# Reshaping a minibinder against a Burkholderia Tli4 family protein

A phenylalanine sits between a helix and a strand near the C-terminus of the target, a Tli4 family type VI secretion system (T6SS) immunity protein from Burkholderia. The starting design, a 69-residue minibinder, lay across it. Every structure and every effect on binding described here was computed, not measured.

Target sequence: MIGGKPFPGFDATLSVALVPGTPSVFVVKLRESVDIDQQASLLDGLPAFEIQLKSLTGRYKILRKGKRQFAGMQAEELLMAISEDGVQKYHFYLLAPGVERDLSKPHTAIQLLFGAAPDSITSASEATSPVNEAQAIQAWDTVLNSFHYRGPSTK

Starting binder: EELVVVIGPNAEVKSKGGVTVEATVNSVVEDDDDDDDLDIYISIYLRISYLDDDGDEYVLDIYLELRLR

The predicted pose of the binder on its target:
């Protein structure tokens, strides 16, 4: 890469703590999409991820997986519930690869996470999700449906 | 170099690559009924300015809404 850049021109992460004092967080990662991103897939990695989950966690189930539209982009989503040692977790993921050199369609990764990792717990009641499955799904669909860009301007 | 911008009590933005960040976060917690204690509404306006290699400036505006009920 002589004279060129090996990575995107911008990269930003928004993190939001949702319910104060509880394990609840919303994360958006935005960056300029680059050539290698055009073939990125969340769901292609799922089989390997499931092997890791079966070896490291108690029980999990996939609440939803598939393709969806997000902010005018093609995206993939994966919604999981994980139960271990009296702790209920919800881990929801979205990946939109974006379009190279189109700032109105950036590479976007979104996470909605309820519940703490077991090795960070002081008690199950403090580590468990503050919301139930229906509430978590509703929050996910609400934020994804409301999310939009007011496209960039160019000269 | 990494830039960290704190937005209100519960949010932050980290950025790289010559990005300037301007943000507004509105957070409302409603406790009108004992049955629905946890009703949180968050809206975020985020403006990211980026200066590319040719010296052209781009502005990317983001709006989002999140509700926990």
């Amino acid at each position: 890469m002589i004279g060129g850049k090996p990575f995107p021109g911008f990269d930003a992460t928004l993190s939001v703590a949702l319910v104060p004092g509880t394990p609840s967080v919303f994360v958006v990662k935005l960056r300029e999409s680059v050539d290698i991103d055009q073939q990125a897939s969340l769901l292609d990695g799922l089989p390997a991820f499931e092997i890791q989950l079966k070896s490291l966690t108690g029980r999990y189930k996939i609440l939803r997986k598939g393709k969806r539209q997000f902010a005018g982009m093609q995206a993939e989503e994966l919604l999981m519930a994980i139960s271990e040692d009296g702790v209920q977790k919800y881990h929801f993921y979205l990946l939109a690869p974006g379009v190279e050199r189109d700032l109105s369609k950036p590479h976007t990764a979104i996470q909605l996470l309820f519940g703490a990792a077991p090795d960070s717990i002081t008690s199950a009641s403090e580590a468990t999700s503050p919301v139930n499955e229906a509430q978590a799904i509703q929050a996910w669909d609400t934020v994804l449906n409301s999310f939009h860009y007011r496209g960039p301007s160019t000269k | 170099e990494e830039l960290v911008v704190v937005i209100g009590p519960n949010a932050e933005v980290k950025s790289k690559g010559g990005v300037t960040v301007e943000a507004t976060v509105n957070s409302v917690v409603e406790d009108d009924d004992d049955d629905d204690d946890l009703d949180i509404y968050i809206s975020i306006y985020l403006r990211i300015s980026y200066l590319d290699d040719d010296g052209d400036e781009y502005v990317l505006d983001i709006y989002l809404e999140l509700r926990l009920r």

The binder's second strand paired with the target's Asp11 to Ala17 through backbone hydrogen bonds, and its fifth strand paired with target His148 and Arg150. Nonpolar side chains met target Leu14, Phe26, Leu30, Tyr149 and that phenylalanine, Phe147.

## 1. E12Y/Y58F/L66F

The first mutant modeled was E12Y/Y58F/L66F, and it appeared to leave predicted binding about unchanged. Binder Tyr12 kept its backbone bond to target Ser15 and added side-chain contact. Phe58, lacking the tyrosine hydroxyl, settled among target Phe10, Leu30, Leu103, Pro106 and Tyr149. Phe66 exchanged target Leu18, Phe26 and Val143 for Val19, Phe114 and Val131. The new contacts brought no net gain, so the starting design was kept.

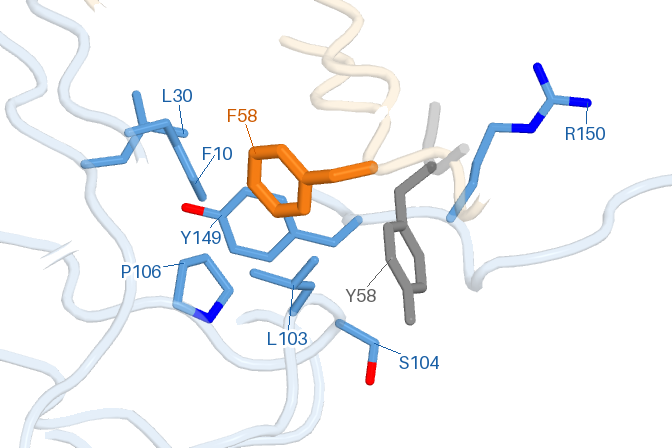
Y58F near target Phe10, Leu30, Leu103 and Tyr149, with the old side chain gray, the new one orange and target residues blue. Only one of the repeated predictions is pictured each time, with dashes for its possible hydrogen bonds; the text counts only contacts that most of the models share.

## 2. A11E/K16M/L60D

The A11E/K16M/L60D mutant's predicted binding underperformed the starting design. No reliable complex emerged. Binder Ala11 had touched target Val16, Lys16 had paired with target Asp11, and Leu60 had rested against target Tyr149. Two nonpolar contacts were offered acids, which are costly to remove from water, although no single replacement could be blamed.

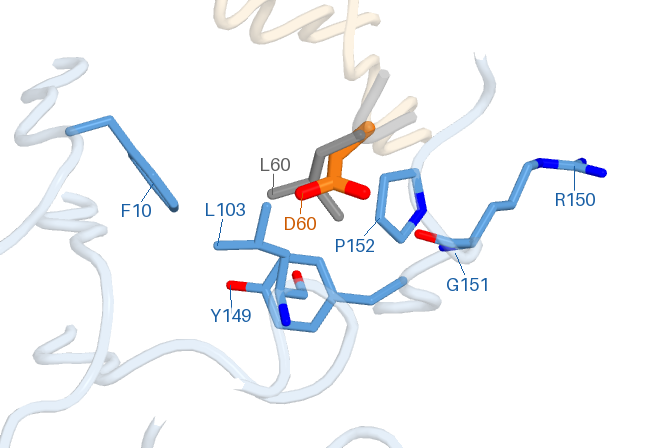
L60D with target Phe10, Leu103 and Tyr149.

## 3. A11Y

For A11Y, the predicted standing was far above the starting design. In the binder's second strand, alanine had reached only target Val16, whereas tyrosine covered both Leu14 and Val16. These side chains share one face of the target strand, and a broad ring probably shielded them better than a methyl group.

The binder also shifted. Its Ser27 gained a hydrogen bond to the backbone of target Leu18, Ile42 met that same leucine, and Ile44 moved from target Leu14 to Phe26. A11Y was carried forward as the best design so far.

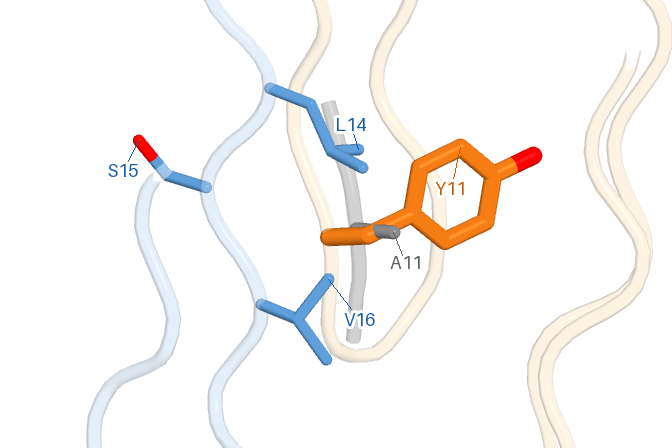
A11Y beside target Leu14, Ser15 and Val16.

## 4. K14P/L64M/R67M

Modeled next was K14P/L64M/R67M, which appeared to impair predicted binding. Binder Pro14 lost the backbone bond to target Thr13, plausibly because proline has no amide hydrogen to donate. Met64 left target Thr142 and Ser146 for Phe26, Val28 and Phe147, while position 67 lost its backbone bond to target Gln138. The binder moved, and its Asn10 let go of target Ala17.

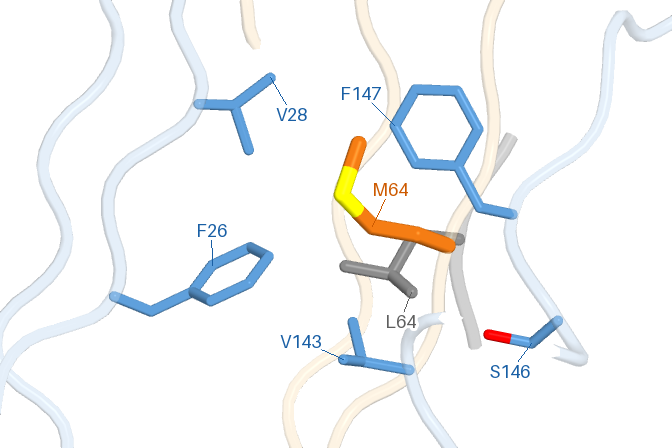
L64M among target Phe26, Val28, Val143 and Phe147.

## 5. V13P/I42M/R67E

The V13P/I42M/R67E mutant was predicted to bind less well than the best design so far. Binder position 13 lost target Leu14, Met42 only grazed the Leu18 that isoleucine had covered, and Glu67 made no lasting contact. In the shifted complex, binder Glu2 approached the like-charged target Asp11. Proline may again have disturbed the pairing strand, but its effect was not isolated.

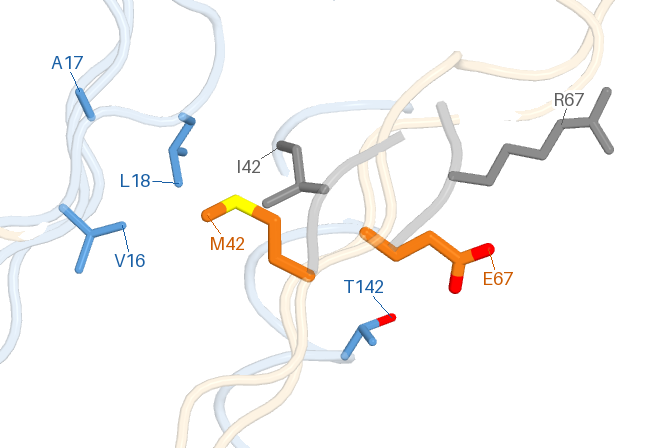
I42M and R67E with target Ala17, Leu18 and Thr142.

## 6. E12P

With E12P, predicted binding stood far below the best design so far. Binder Glu12 had shared a backbone hydrogen bond with target Ser15, and the mutant could not be placed with confidence. Tyrosine had preserved that bond in mutant 1, so the likely problem was proline's missing amide hydrogen and restricted backbone.

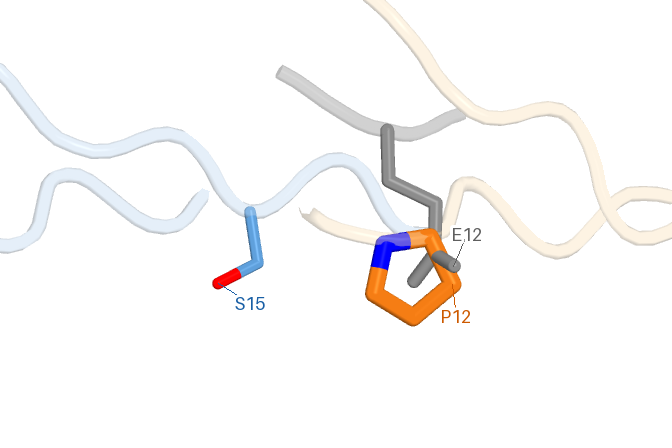
E12P with target Ser15.

## 7. V13L/I40A/Y63F

Here the model was of V13L/I40A/Y63F, and predicted binding fell sharply. Binder Leu13 still met target Leu14, but the short Ala40 hardly reached target Val19. Position 63, whose backbone had paired with target Ser146 in the A11Y design, lost that bond. The binder shifted, and its Tyr50 lost a hydrogen bond to target Leu103. New contacts from binder Leu66 and Leu68 evidently did not compensate.

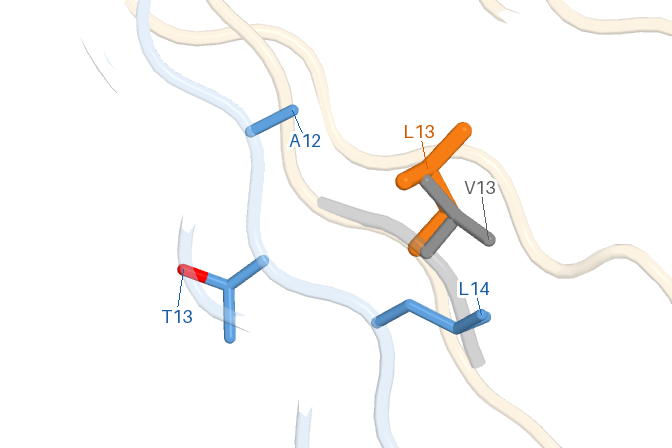
V13L beside target Ala12, Thr13 and Leu14.

## 8. I42V/R47Q/L60E

The I42V/R47Q/L60E mutant's predicted binding fell far short of the best design so far. No dependable arrangement was found. Binder Ile42 had covered target Leu18, and Arg47 had lain near the like-charged target Arg150, so glutamine might have offered relief. Leu60, however, had nestled against target Leu30, Phe147 and Tyr149, making a carboxylate there the leading suspect.

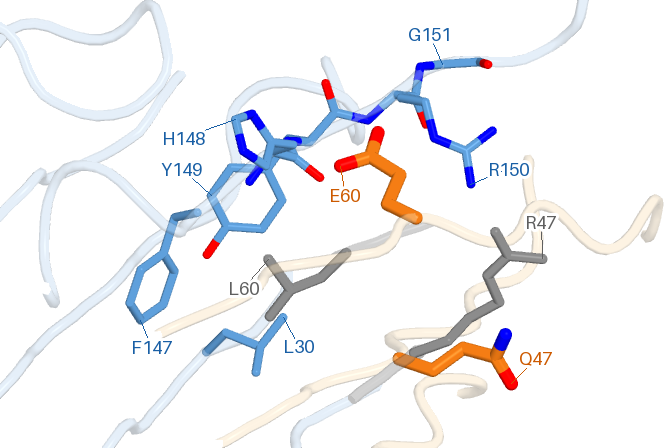
L60E and R47Q with target Leu30, Phe147, Tyr149 and Arg150.

## 9. Y63R

Y63R ranked below the best design so far in predicted binding. This fifth-strand position switched its backbone partner from target Ser146 to His148, and the arginine came close to target Arg150. Binder Leu64 lost target Thr142 and Ser146. Repulsion between positive charges and altered strand pairing could both have contributed.

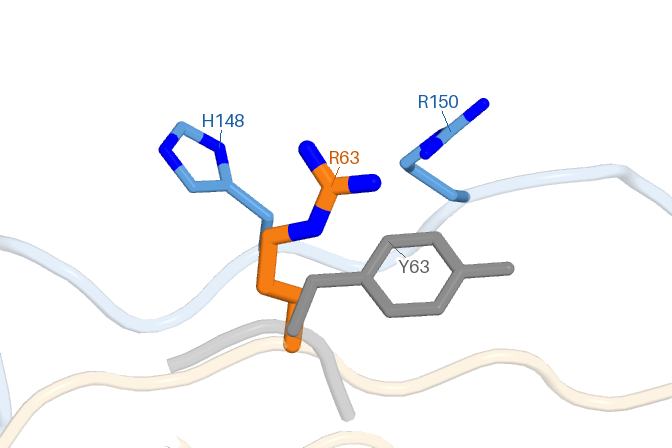
Y63R near target His148 and Arg150.

## 10. L60K

The replacement modeled here was L60K, and it appeared to weaken predicted binding greatly. The leucine's contacts with target Leu30, Phe147 and Tyr149 gave way to an uncertain complex. This single change isolated binder position 60. Together with the acidic mutants, it suggested that this nonpolar patch disfavored a charge of either sign.

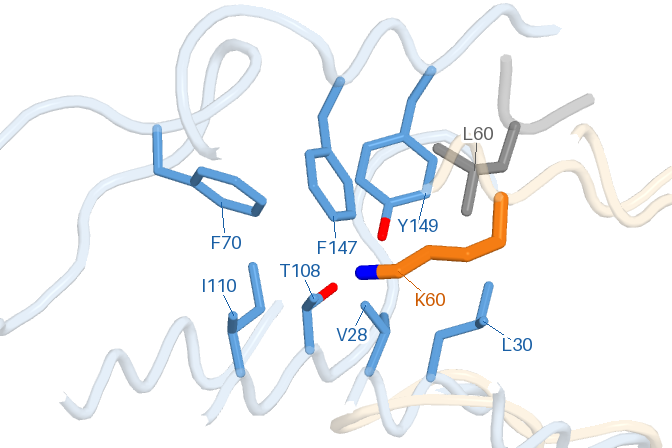
L60K with target Leu30, Phe147 and Tyr149.

## 11. N10D/V29I/I44V

The N10D/V29I/I44V mutant was predicted to underperform the best design so far by a wide margin. Binder Asp10 kept its backbone pairing with target Ala17 but lost a second bond, perhaps because aspartate lacks asparagine's side-chain donor. Ile29 gained target Pro20. The shorter Val44 lost target Phe26 and only brushed Val16, which probably loosened the nonpolar contact.

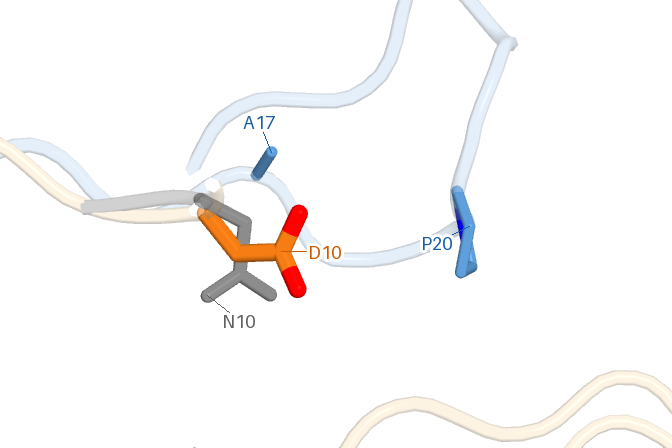
N10D near target Ala17 and Pro20.

## 12. E12I/I62A/E65Y

For E12I/I62A/E65Y, the predicted standing was above the best design so far. Binder Ile12, a residue that favors strands, retained the backbone bond to target Ser15. Ala62 touched target Ser146 as well as Phe147, while Tyr65, like the glutamate before it, only skimmed target Thr142.

Elsewhere, binder Val25, Leu46 and Ile48 gained target Val16, Phe147 and Leu30, respectively, and Arg47 no longer crowded target Arg150. Binder Val13 lost target Leu14, and Asn10 lost its second bond to target Ala17. The small alanine may have let neighboring side chains settle closer, but the credit belonged to the set. All three replacements were carried forward alongside A11Y.

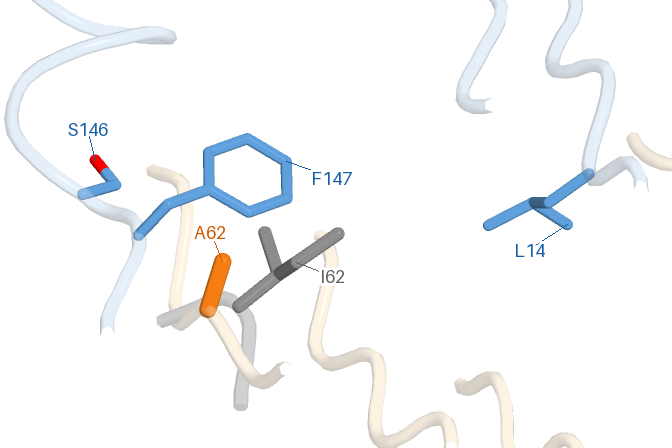
I62A with target Leu14, Ser146 and Phe147.

## 13. S15H/I42M/Y58K

Modeling S15H/I42M/Y58K pointed to much poorer binding. Binder position 15 lost target Ala12, and Met42 traded target Val19 for Val16 while keeping Leu18. Tyr58 had spanned target Leu103, Ser104, Gly151 and Pro152, but lysine reached only Pro152, suggesting that a flexible chain was a poor substitute for the ring. The binder shifted and gained a salt bridge from its Asp53 to target Lys5, which was apparently not enough.

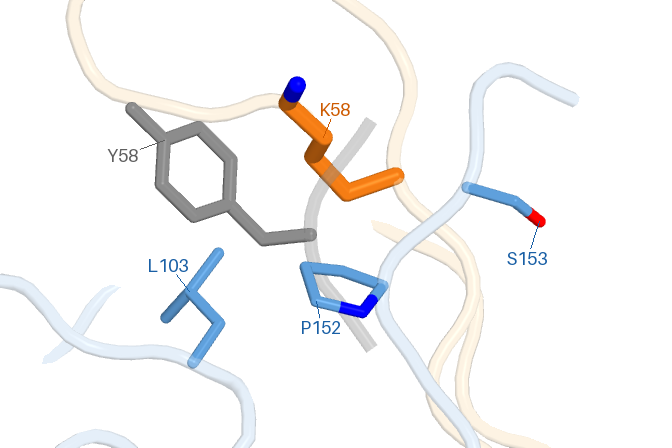
Y58K near target Leu103, Pro152 and Ser153.

## 14. I48V

The I48V mutant's predicted binding trailed the best design so far. Isoleucine in the binder's fourth strand had pressed against target Leu30, whereas valine, one carbon smaller, scarcely reached it. Binder Asp61 also lost its close contact with target Arg150. The position seemed to need isoleucine's reach as well as its nonpolar character.

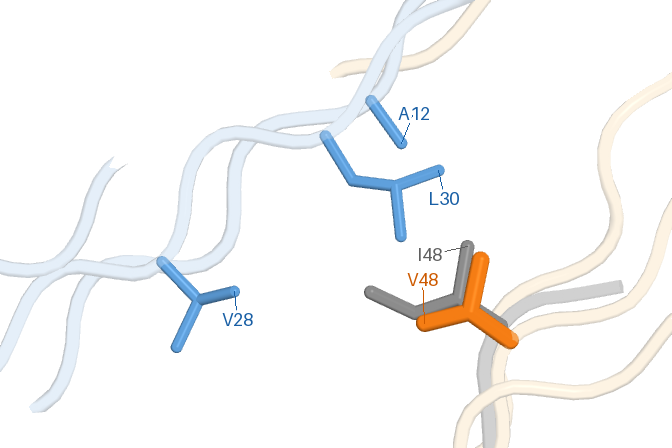
I48V with target Ala12, Val28 and Leu30.

## 15. S27Q

S27Q placed far below the best design so far in predicted binding. In this design, serine in the binder's third strand only grazed target Pro20, as did glutamine, so local contacts did not explain the drop. The losses lay elsewhere: binder Val25, Leu46 and Asp61 drew away from target Val16, Phe147 and Arg150, respectively.

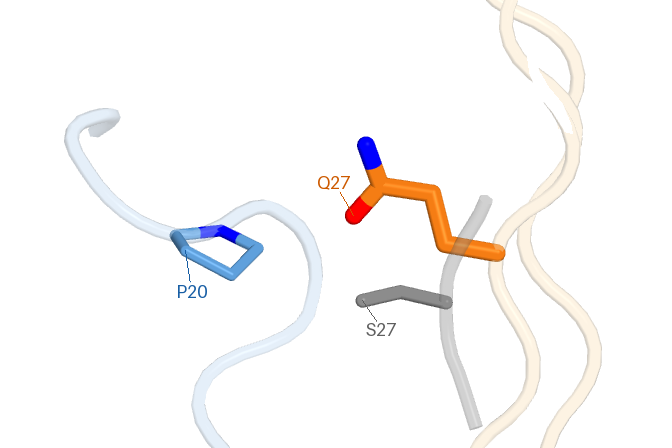
S27Q near target Pro20.

## 16. V19E/Y58V/L60K

The set modeled here was V19E/Y58V/L60K, and it appeared to impair predicted binding severely. No trustworthy complex was obtained. Binder Val19 had touched target Phe10 and Ala12, Tyr58 had bridged two target loops, and Leu60 had covered the patch around target Phe147. L60K alone had been very damaging in an earlier design, so little could be learned about its companions.

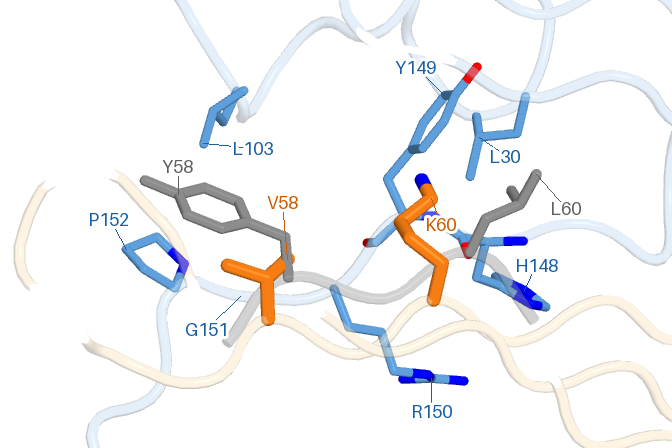
L60K and Y58V with target Leu30, Leu103, Tyr149 and Pro152.

## 17. N26K

The N26K mutant's predicted binding paralleled the best design so far. Neither asparagine nor lysine at this third-strand position made lasting contact with the target, which probably explained why the charge was tolerated. The replacement was not kept.

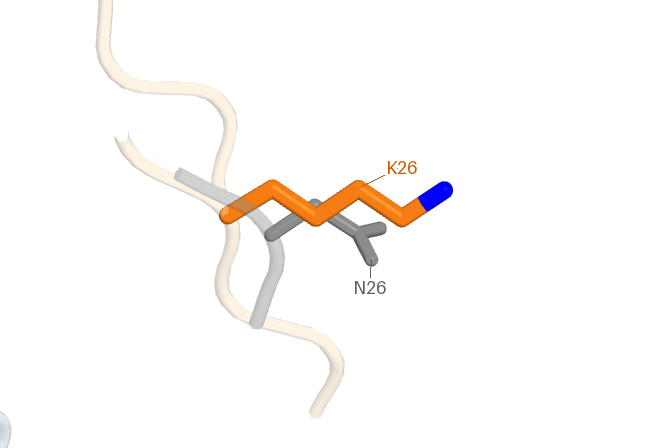
N26K, with no target residue close enough to be drawn.

## 18. I12E/Y50F/Y58R

For I12E/Y50F/Y58R, the predicted standing was far below the best design so far. The restored binder Glu12 kept its backbone bond to target Ser15. Phe50, without a hydroxyl, lost the hydrogen bond to target Leu103's backbone, along with contact to target Leu30. Arg58 kept target Pro152 and gained Tyr149, but gave up Leu103, Ser104 and Gly151. A weaker hold on the Leu103 loop was a plausible cause.

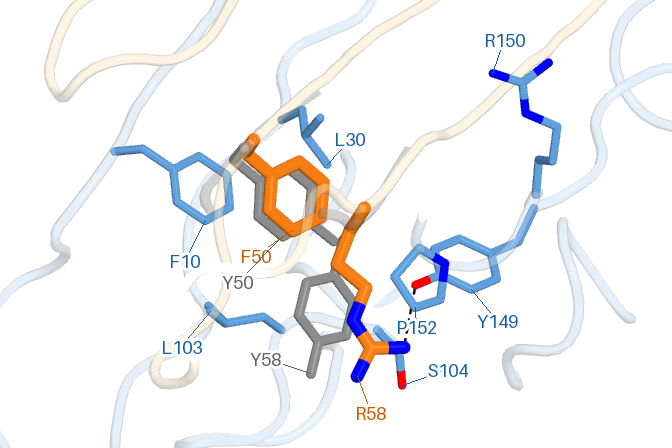
Y58R and Y50F with target Phe10, Leu103, Tyr149 and Pro152.

## What the predictions favor

The overall best was mutant 12, carrying A11Y/E12I/I62A/E65Y. Its interface was modeled with confidence, and its predicted binding was far better than that of the start.

Final binder: EELVVVIGPNYIVKSKGGVTVEATVNSVVEDDDDDDDLDIYISIYLRISYLDDDGDEYVLDAYLYLRLR

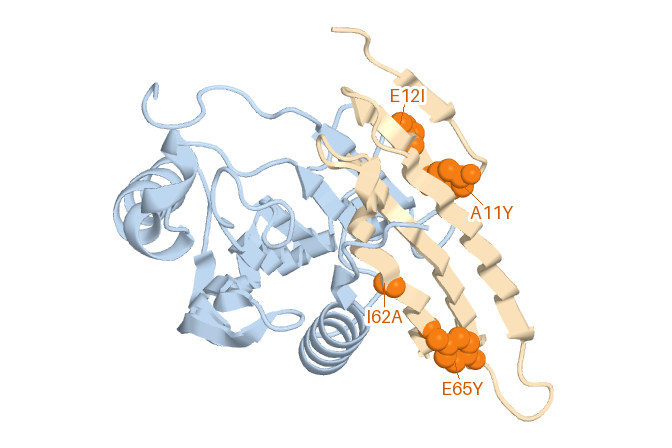
The whole final complex, with the target pale blue, the binder pale orange and the side chains that differ from the start as orange spheres.

The predictions favored pairing with two target strands. Binder positions 10, 12, 14 and 16 bonded to the backbone of target Ala17, Ser15, Thr13 and Asp11. Positions 57, 59 and 61 paired with target Ser153, Arg150 and His148, and Asp61 added a salt bridge to Arg150.

Among side chains, single replacements gave the firmest support to tyrosine at binder position 11 over target Leu14 and Val16, leucine at 60 against target Leu30, Phe147 and Tyr149, and isoleucine at 48 reaching target Leu30. Serine was preferred to glutamine at 27, for unclear reasons. Combined replacements suggested keeping tyrosine at 50 and an aromatic ring at 58 beside target Leu103, with Ile12, Ala62 and Tyr65 favored as a group.

The predictions argued against proline in the binder's second strand, charge at position 60, arginine at 63 near target Arg150, and shortening the side chains at 48 and, less certainly, 40 and 44.